# Mutating a minibinder against ribosomal RNA large subunit methyltransferase H

The target is ribosomal RNA large subunit methyltransferase H from Eubacteriales.

Target sequence: MISLQIIAVGKLKDAWMREGCAEYCKRLGMWSSVSVVEVEEYRLPDHPSPAQIAECVEKEGERILAKLPKGACTVAMCIEGKMMSSERLAAYLQKTAVDGVSTFALVIGGSYGLSERVKASASLRLSMSPMTFPHQLARVMLLEQLYRALSINANAKYHK

Starting binder: SESPQERVERASKMSLPELRAYLRKLEQELREAEERGADAFERFELRLWIAIVEFAIEEAEANQ

Modelled complex:
Amino acid sequence: MISLQIIAVGKLKDAWMREGCAEYCKRLGMWSSVSVVEVEEYRLPDHPSPAQIAECVEKEGERILAKLPKGACTVAMCIEGKMMSSERLAAYLQKTAVDGVSTFALVIGGSYGLSERVKASASLRLSMSPMTFPHQLARVMLLEQLYRALSINANAKYHK
Amino acid sequence: SESPQERVERASKMSLPELRAYLRKLEQELREAEERGADAFERFELRLWIAIVEFAIEEAEANQ
């Protein structure tokens, strides 16, 4: 059984997002131990300077790093990462688990993305799109993608 | 069914008029699902698709 820890900056503001994410977590729970850890957003003024943005990204990165489980495979969500089909993600999760690492930390930055320190810690940089989606929507999309990936692995086991 | 990544990829290839037409279609599908009492998960899937298309429209408008 694999463990999935989603570490995300901020809260989901829309009820439909919270409900959808809760449903995916429930379904993922059939095949995994899944949890979502929300770290606090770094507050910025209106029209922040580049230096203020850099501090925001760095501080949010520190909060993420502090929550990483020991020995986990870290997957960083970033636009420059590898785009993977549901089948390739499923294979990656299964191979990593067969290789002895069954805990995954999937990290999603705030409005200005992940710090370089967080990205450098990752075993995989994963992209959902060349477009830069709002980070709350990215969380919803990630949970569906994980559900699809685990469903593929579960179906393969079932049919054997 | 399409993954979120596949939906984003398809949306990114659509013109702005195509995106707007598709958004109207998805909004109609959501209304119909609500009228027939579709479960929360089906409605969530439609809302996610709508959010993806709305964002693609915003991106396309910003690039005009």
């Amino acid at each position: 059984m694999i463990s999935l820890q989603i570490i995300a900056v901020g809260k989901l503001k829309d009820a439909w997002m919270r409900e959808g994410c809760a449903e995916y977590c429930k379904r993922l729970g059939m095949w995994s131990s899944v949890s979502v850890v929300e770290v606090e957003e770094y507050r910025l003024p209106d029209h922040p300077s580049p230096a203020q943005i850099a501090e925001c990204v760095e501080k949010e990165g520190e909060r993420i790093l502090a929550k990483l489980p020991k020995g986990a495979c870290t997957v960083a969500m970033c636009i420059e990462g590898k785009m993977m089909s549901s089948e390739r993600l499923a294979a990656y999760l299964q191979k990593t688990a067969v290789d002895g690492v069954s805990t995954f930390a999937l990290v999603i930055g705030g409005s200005y993305g992940l710090s370089e320190r967080v990205k450098a810690s990752a075993s995989l940089r994963l992209s959902m799109s060349p477009m830069t989606f709002p980070h709350q929507l990215a969380r919803v999309m990630l949970l569906e993608q994980l559900y699809r990936a685990l469903s593929i692995n579960a179906n393969a086991k079932y049919h054997k | 069914s399409e993954s979120p990544q596949e939906r984003v990829e398809r949306a990114s290839k659509m013109s702005l008029p195509e995106l707007r037409a598709y958004l109207r279609k998805l909004e109609q599908e959501l209304r119909e699902a609500e009228e027939r009492g579709a479960d929360a998960f089906e409605r969530f899937e439609l809302r996610l698709w709508i959010a993806i298309v709305e964002f693609a429209i915003e991106e396309a408008e910003a690039n005009q």

All structures and binding effects described here are computed predictions, and nothing has been measured.

## 1. Arg7Glu

Q: Binder Arg7, in helix 1, forms a salt bridge with target Glu144 but lies near target Arg148. What does reversing its charge with Arg7Glu do?

A: Predicted binding is about the same, so the starting design remains the current lead. Glu7 makes no lasting target contact. Losing an attraction and a repulsion together may cancel out.

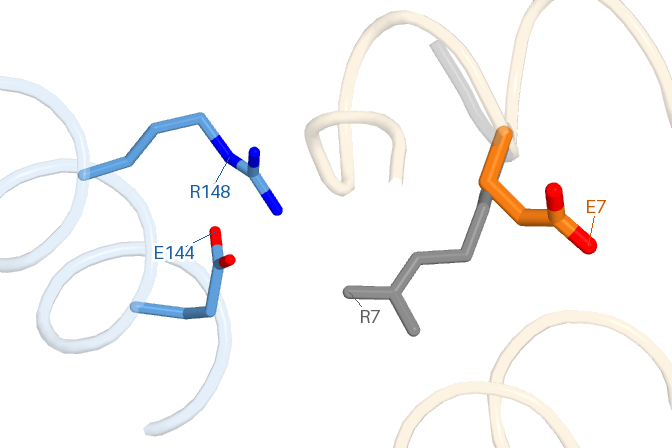
Arg7Glu, with the old side chain in gray, the new one in orange, and target Glu144 and Arg148 in blue. These views use one predicted model apiece and draw its polar contacts as dashes; the text goes by what most predictions agree on, which may be fewer bonds.

## 2. Gln5Leu and Leu48Ser

Q: Binder Gln5 (helix 1) rests against target Met83, and binder Leu48 (helix 3) against target Val140. What follows from Gln5Leu with Leu48Ser?

A: The variant is expected to bind about equally well and is not kept. Leu5 still meets target Met83, while Ser48 only grazes target Trp16, Val140 and Glu144. The contacts do not explain why this looser packing is tolerated.

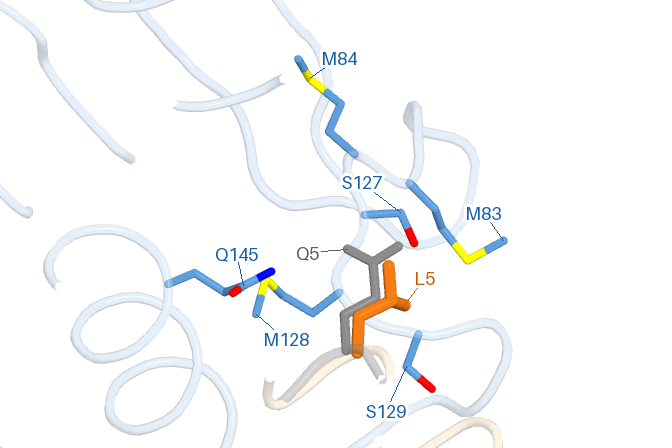
Gln5Leu near target Met83, Met84 and Met128.

## 3. Pro4Ile

Q: In helix 1, binder Pro4 lies against target Met141 and Glu144. How does Pro4Ile fare?

A: It is expected to be a stronger binder and becomes the current lead. Ile4 keeps the same partners, while binder Ser1 and Glu45 gain hydrogen bonds to target Tyr158. Replacing rigid proline may let the binder's N-terminus settle more favorably.

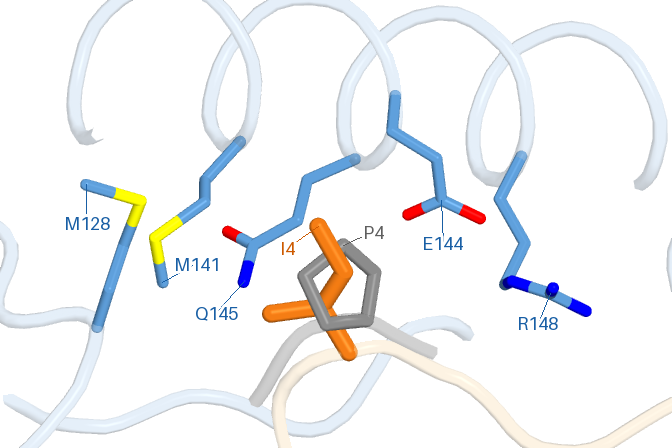
Pro4Ile beside target Met141, Glu144 and Gln145.

## 4. Val8Ala, Glu9Leu and Ser12Ile

Q: Along helix 1, binder Val8 touches target Phe133, whereas binder Glu9 and Ser12 have no stable target partners. What do Val8Ala, Glu9Leu and Ser12Ile do together?

A: A stronger binder is expected, and all three carry forward. Ala8 retains target Phe133, Leu9 reaches target Met83, Ser129 and Pro130, and Ile12 covers target Pro130 and Met131. Binder Gln5 also gains a hydrogen bond to the backbone of target Met128. Broader nonpolar coverage probably helps, though no single mutation can be credited.

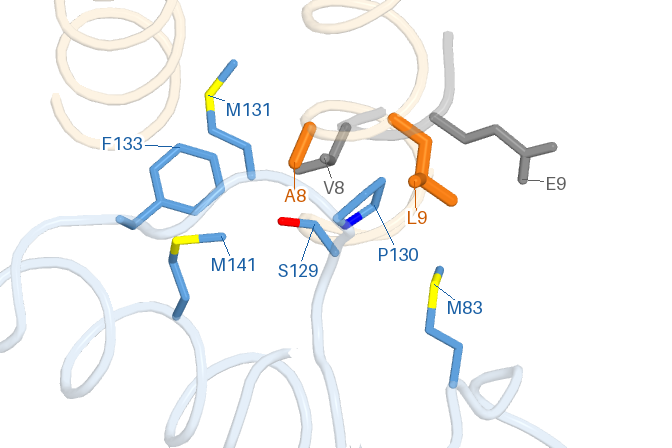
Val8Ala and Glu9Leu with target Met83, Ser129, Pro130 and Phe133.

## 5. Arg36Ala

Q: Binder Arg36, in helix 2, makes no persistent target contact. Does Arg36Ala matter?

A: Expected binding is essentially unchanged, and the current lead stays. Ala36 is also out of contact, which likely explains the result.

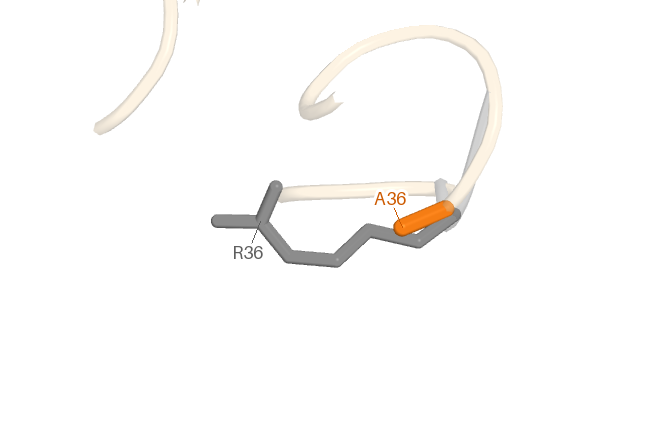
Arg36Ala, with no target residue near enough to draw.

## 6. Gln5Ile

Q: Binder Gln5 now hydrogen-bonds to the backbone of target Met84 and Met128. What happens with Gln5Ile?

A: This variant is expected to be a weaker binder and is dropped. Ile5 sits against target Met128 and Gln145, but its side chain cannot form hydrogen bonds. Packing apparently does not replace them.

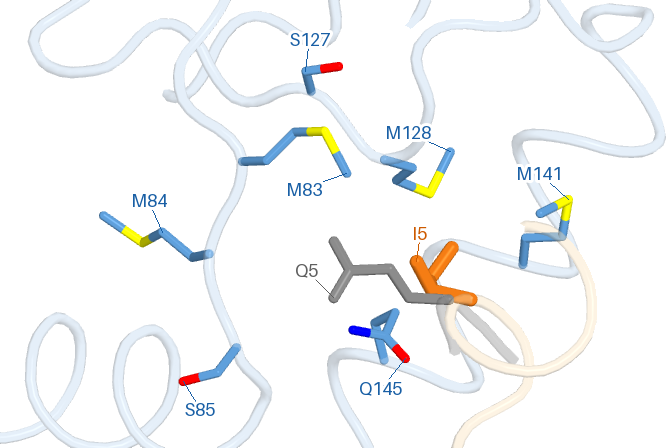
Gln5Ile among target Met84, Met128 and Gln145.

## 7. Phe41Val

Q: Binder Phe41, in helix 3, contacts target Glu23, Tyr24, Arg27 and Tyr158. What is the effect of Phe41Val?

A: The prediction is a weaker binder, so Phe41 stays. Val41 keeps target Glu23 and Arg27 but loses the tyrosines, probably because it lacks the aromatic ring's reach.

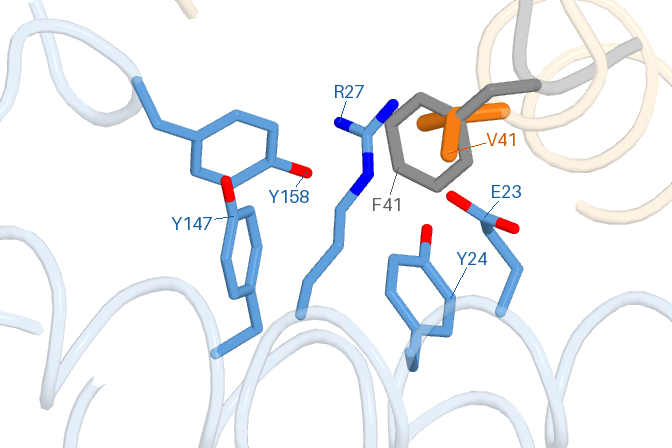
Phe41Val facing target Glu23, Tyr24, Arg27 and Tyr158.

## 8. Phe55His

Q: Binder Phe55, in helix 3, lies along the target loop from Met131 to Pro134. How does Phe55His compare?

A: It is expected to be a comparable binder and is not adopted. His55 touches target Met131, Phe133 and Pro134 and hydrogen-bonds to the backbone of target Thr132. That bond may offset having a less hydrophobic ring.

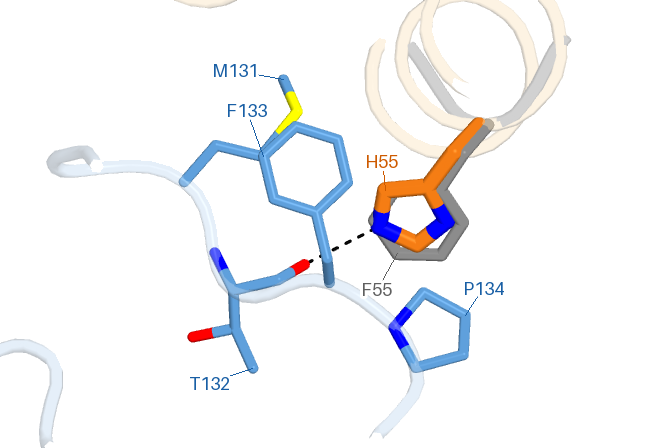
Phe55His alongside target Met131, Thr132, Phe133 and Pro134.

## 9. Leu9Arg and Arg47His

Q: Binder Leu9 covers target Met83, Ser129 and Pro130, and binder Arg47 (helix 3) leans on target Trp16. What comes of Leu9Arg with Arg47His?

A: A far weaker binder is expected, and neither mutation is kept. His47 still meets target Trp16, but Arg9 only brushes target Met83. A charge plausibly suits this largely nonpolar patch poorly, although the mutations are not tested separately.

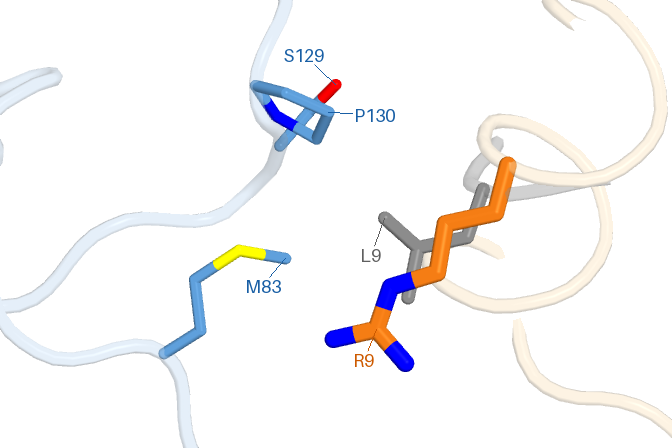
Leu9Arg near target Met83, Ser129 and Pro130.

## 10. Ala40Lys and Ile52Val

Q: In helix 3, binder Ala40 has no regular target partner, while binder Ile52 touches target Phe133 and Met141. What do Ala40Lys and Ile52Val bring?

A: The pair is expected to make a stronger binder, which becomes the current lead. Lys40 stays out of contact, Val52 keeps the same partners, and binder Ile4 picks up target Gln145. These small shifts neither clearly explain the gain nor show which mutation is responsible.

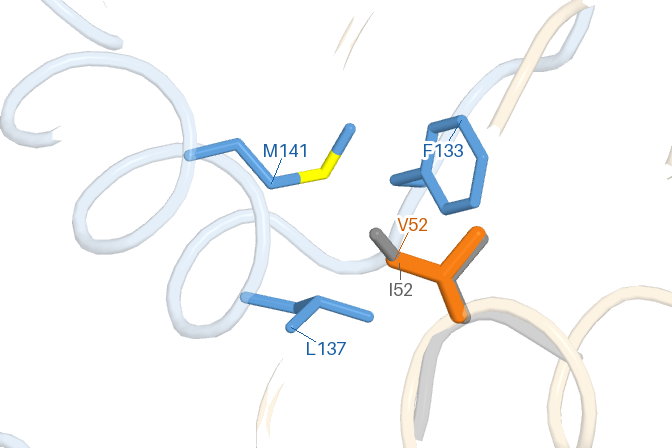
Ile52Val with target Phe133, Leu137 and Met141.

## 11. Ile12Met, Glu45Leu and Val52Ile

Q: Binder Ile12 touches target Pro130 and Met131, binder Glu45 (helix 3) hydrogen-bonds to target Tyr24 and Tyr158, and binder Val52 meets target Phe133 and Met141. How do Ile12Met, Glu45Leu and Val52Ile fare?

A: The result is expected to be a much weaker binder and is set aside. Met12 and Ile52 preserve their contacts, but Leu45 scarcely reaches the tyrosines. The lost hydrogen bonds are a likely cause, though Glu45Leu is not isolated.

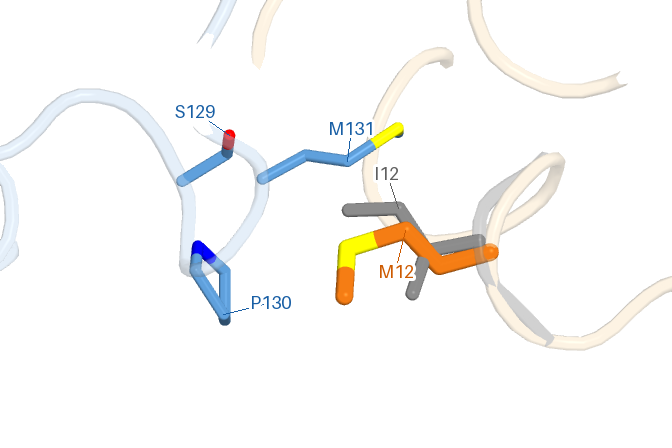
Ile12Met beside target Ser129, Pro130 and Met131.

## 12. Gln5Leu, Leu48Thr and Ala60Lys

Q: Binder Gln5 bonds to the target backbone, binder Leu48 now contacts target Trp16 and Val140, and binder Ala60 (helix 3) has no lasting contact. What about Gln5Leu, Leu48Thr and Ala60Lys?

A: Expected binding is far weaker, so the current lead stands. Leu5 rests on target Met128 and Gln145, while Thr48 merely skims target Trp16, Leu137 and Val140. Binder Ser1 also loses its bonds to target Tyr158 and His159. Losses at several sites may add up.

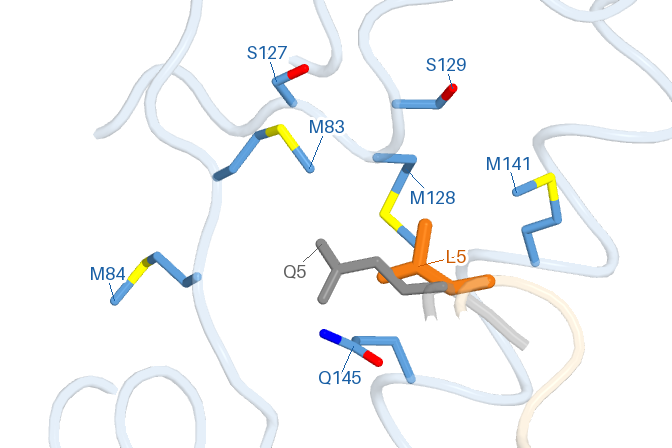
Gln5Leu among target Met84, Met128 and Gln145.

## 13. Gln5Leu

Q: With binder Gln5 bonded to the backbone of target Met84 and Met128, what does Gln5Leu do alone?

A: It is expected to give a weaker binder and is not retained. Leu5 touches target Met128 without those bonds. The mutation may have been tolerated in variant 2 because Gln5 had not yet formed them.

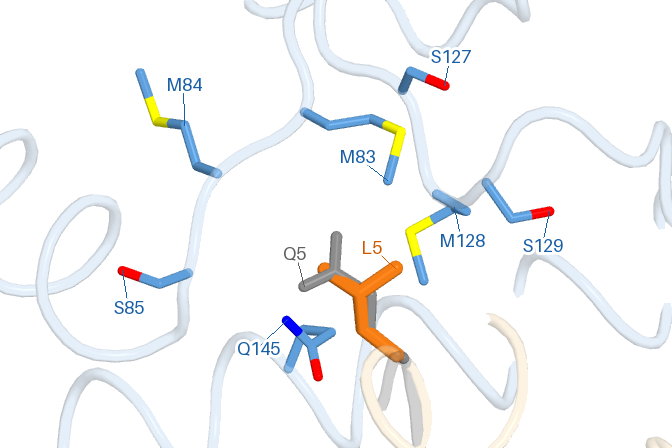
Gln5Leu near target Met83, Met84 and Met128.

## 14. Gln5Leu, Glu32Asp and Leu48Thr

Q: Binder Glu32 (helix 2) has no stable target contact, unlike Gln5 at the target backbone and Leu48 at target Trp16 and Val140. What results from Gln5Leu, Glu32Asp and Leu48Thr?

A: This combination is expected to be a far weaker binder and is discarded. Leu5 and Thr48 sit as in variant 12. The drop exceeds that of Gln5Leu alone, suggesting a cost from at least one of the other mutations.

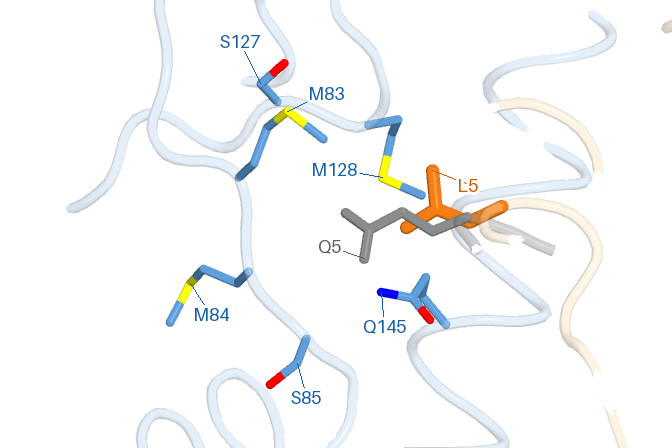
Gln5Leu with target Met84, Met128 and Gln145.

## 15. Ser15Thr, Glu42Asp and Leu48Thr

Q: Binder Ser15 (a loop) and Glu42 (helix 3) lack steady target partners, while Leu48 meets target Trp16 and Val140. How do Ser15Thr, Glu42Asp and Leu48Thr compare with the current lead?

A: A much weaker binder is predicted, and none carries forward. Thr48 holds target Val140 but loses Trp16. Threonine may be too short and polar for this hydrophobic surface.

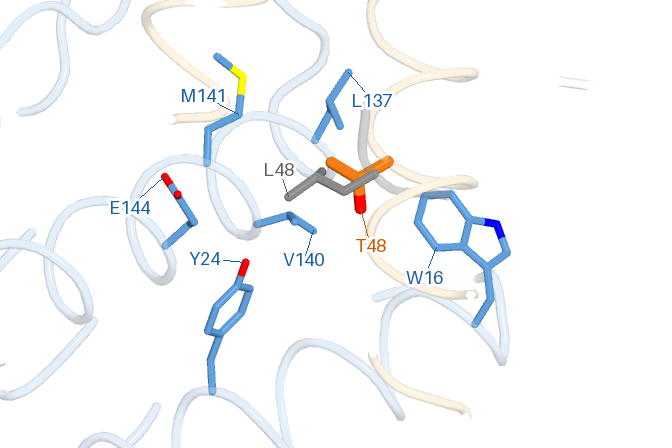
Leu48Thr facing target Trp16, Leu137 and Val140.

## 16. Gln5Leu and Glu32Asp

Q: Binder Gln5 bonds to target Met84 and Met128, and binder Glu32 is outside the interface. What do Gln5Leu and Glu32Asp do as a pair?

A: The variant is expected to be a weaker binder and is dropped. Leu5 contacts target Met128, and Asp32 stays unengaged. The resemblance to Gln5Leu alone points to Leu48Thr as the extra burden in variant 14.

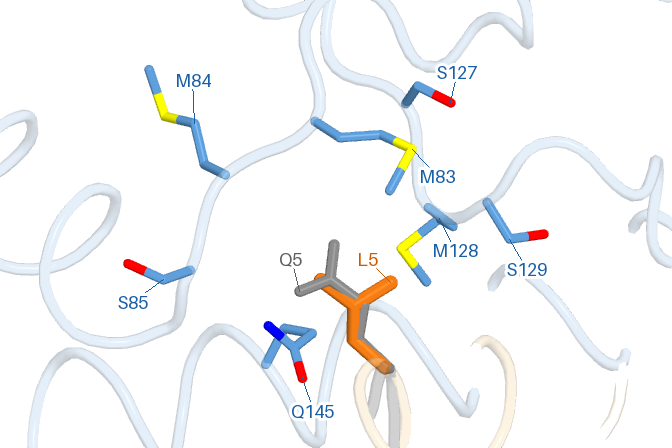
Gln5Leu beside target Met84, Ser127 and Met128.

## 17. Leu48Thr and Asn63Ala

Q: Binder Leu48 spans target Trp16 and Val140, while binder Asn63, late in helix 3, has no persistent contact. What follows from Leu48Thr with Asn63Ala?

A: The expectation is a far weaker binder, leaving the current lead in place. Ala63 finds no partner, Thr48 retains only target Val140, and binder Ser1 loses bonds to target Tyr158 and His159. That loss accompanies every Leu48Thr variant, so poorer packing may shift the whole binder.

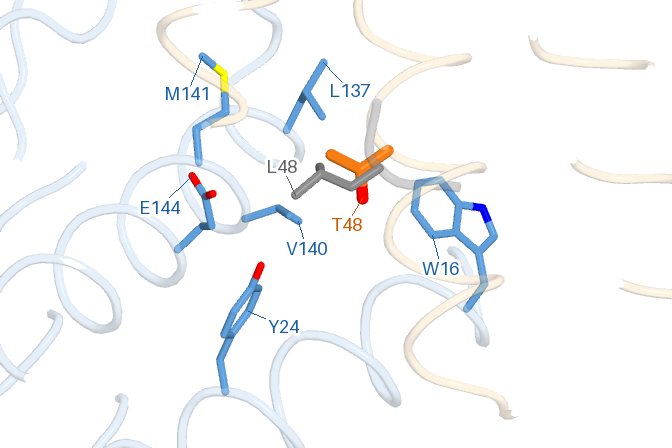
Leu48Thr near target Trp16, Leu137 and Val140.

## 18. Gln5Leu, Leu48Ser and Ala56Leu

Q: Binder Ala56 (helix 3) touches target Met131, Gln5 bonds to the target backbone, and Leu48 covers target Trp16 and Val140. What do Gln5Leu, Leu48Ser and Ala56Leu yield?

A: They are expected to yield a far weaker binder and are not kept. Leu56 adds target Phe133 and Leu5 meets target Met128 and Gln145, but Ser48 makes only glancing contact. Compared with the starting design in variant 2, the current lead seems to depend more on Gln5 and Leu48.

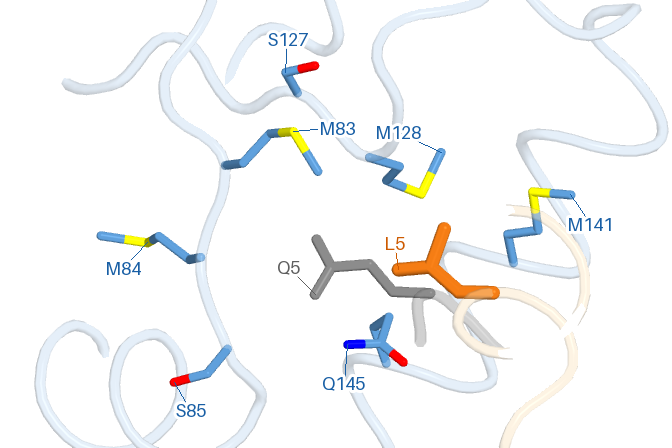
Gln5Leu among target Met84, Met128 and Gln145.

## 19. Gln5Leu and Glu58Arg

Q: Binder Gln5 bonds to target Met84 and Met128, whereas binder Glu58 (helix 3) has no regular partner. How does Gln5Leu fare with Glu58Arg?

A: A weaker binder is expected, so neither is adopted. Leu5 touches target Met128, and Arg58 makes no lasting contact. The missing hydrogen bonds probably account for the decline.

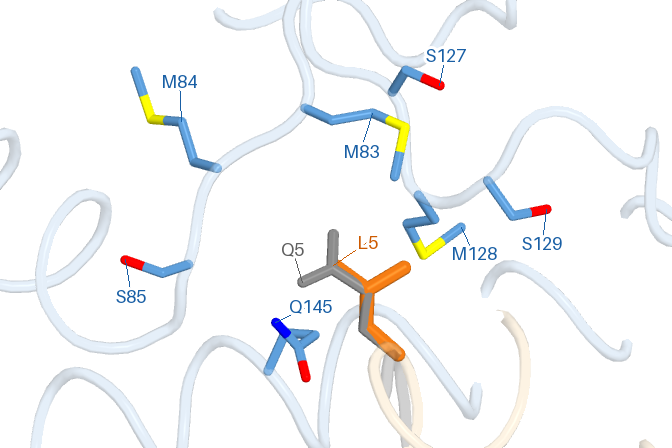
Gln5Leu with target Met83, Met84 and Met128.

## What this target wants from a binder

The best design overall is variant 10, carrying Pro4Ile, Val8Ala, Glu9Leu, Ser12Ile, Ala40Lys and Ile52Val. It is expected to be a far stronger binder than the start, and its interface is modelled with confidence.

Final binder: SESIQERALRAIKMSLPELRAYLRKLEQELREAEERGADKFERFELRLWIAVVEFAIEEAEANQ

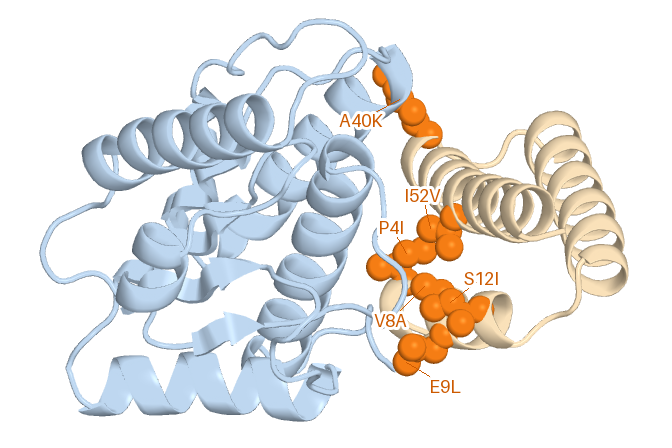
The final complex, with the target in pale blue, the binder in pale orange, and side chains that differ from the start as orange spheres.

On binder helix 1, the predictions favor isoleucine at position 4 against target Met141. They also favor Ala8, Leu9 and Ile12 as a nonpolar group over target Met83 and the loop from Ser129 to Phe133. Position 5 prefers glutamine once it can hydrogen-bond to the target backbone.

On helix 3, they favor a large aromatic at 41 reaching target Tyr24 and Tyr158, probably a hydrogen-bonding glutamate at 45 for the same tyrosines, and leucine at 48 against target Trp16 and Val140. Lys40 and Val52 are favored as a pair, and position 55 accepts phenylalanine or histidine.

With this interface in place, the predictions argue against aliphatic residues at 5, a small side chain at 41, short polar residues at 48 and, less certainly, a charge at 9.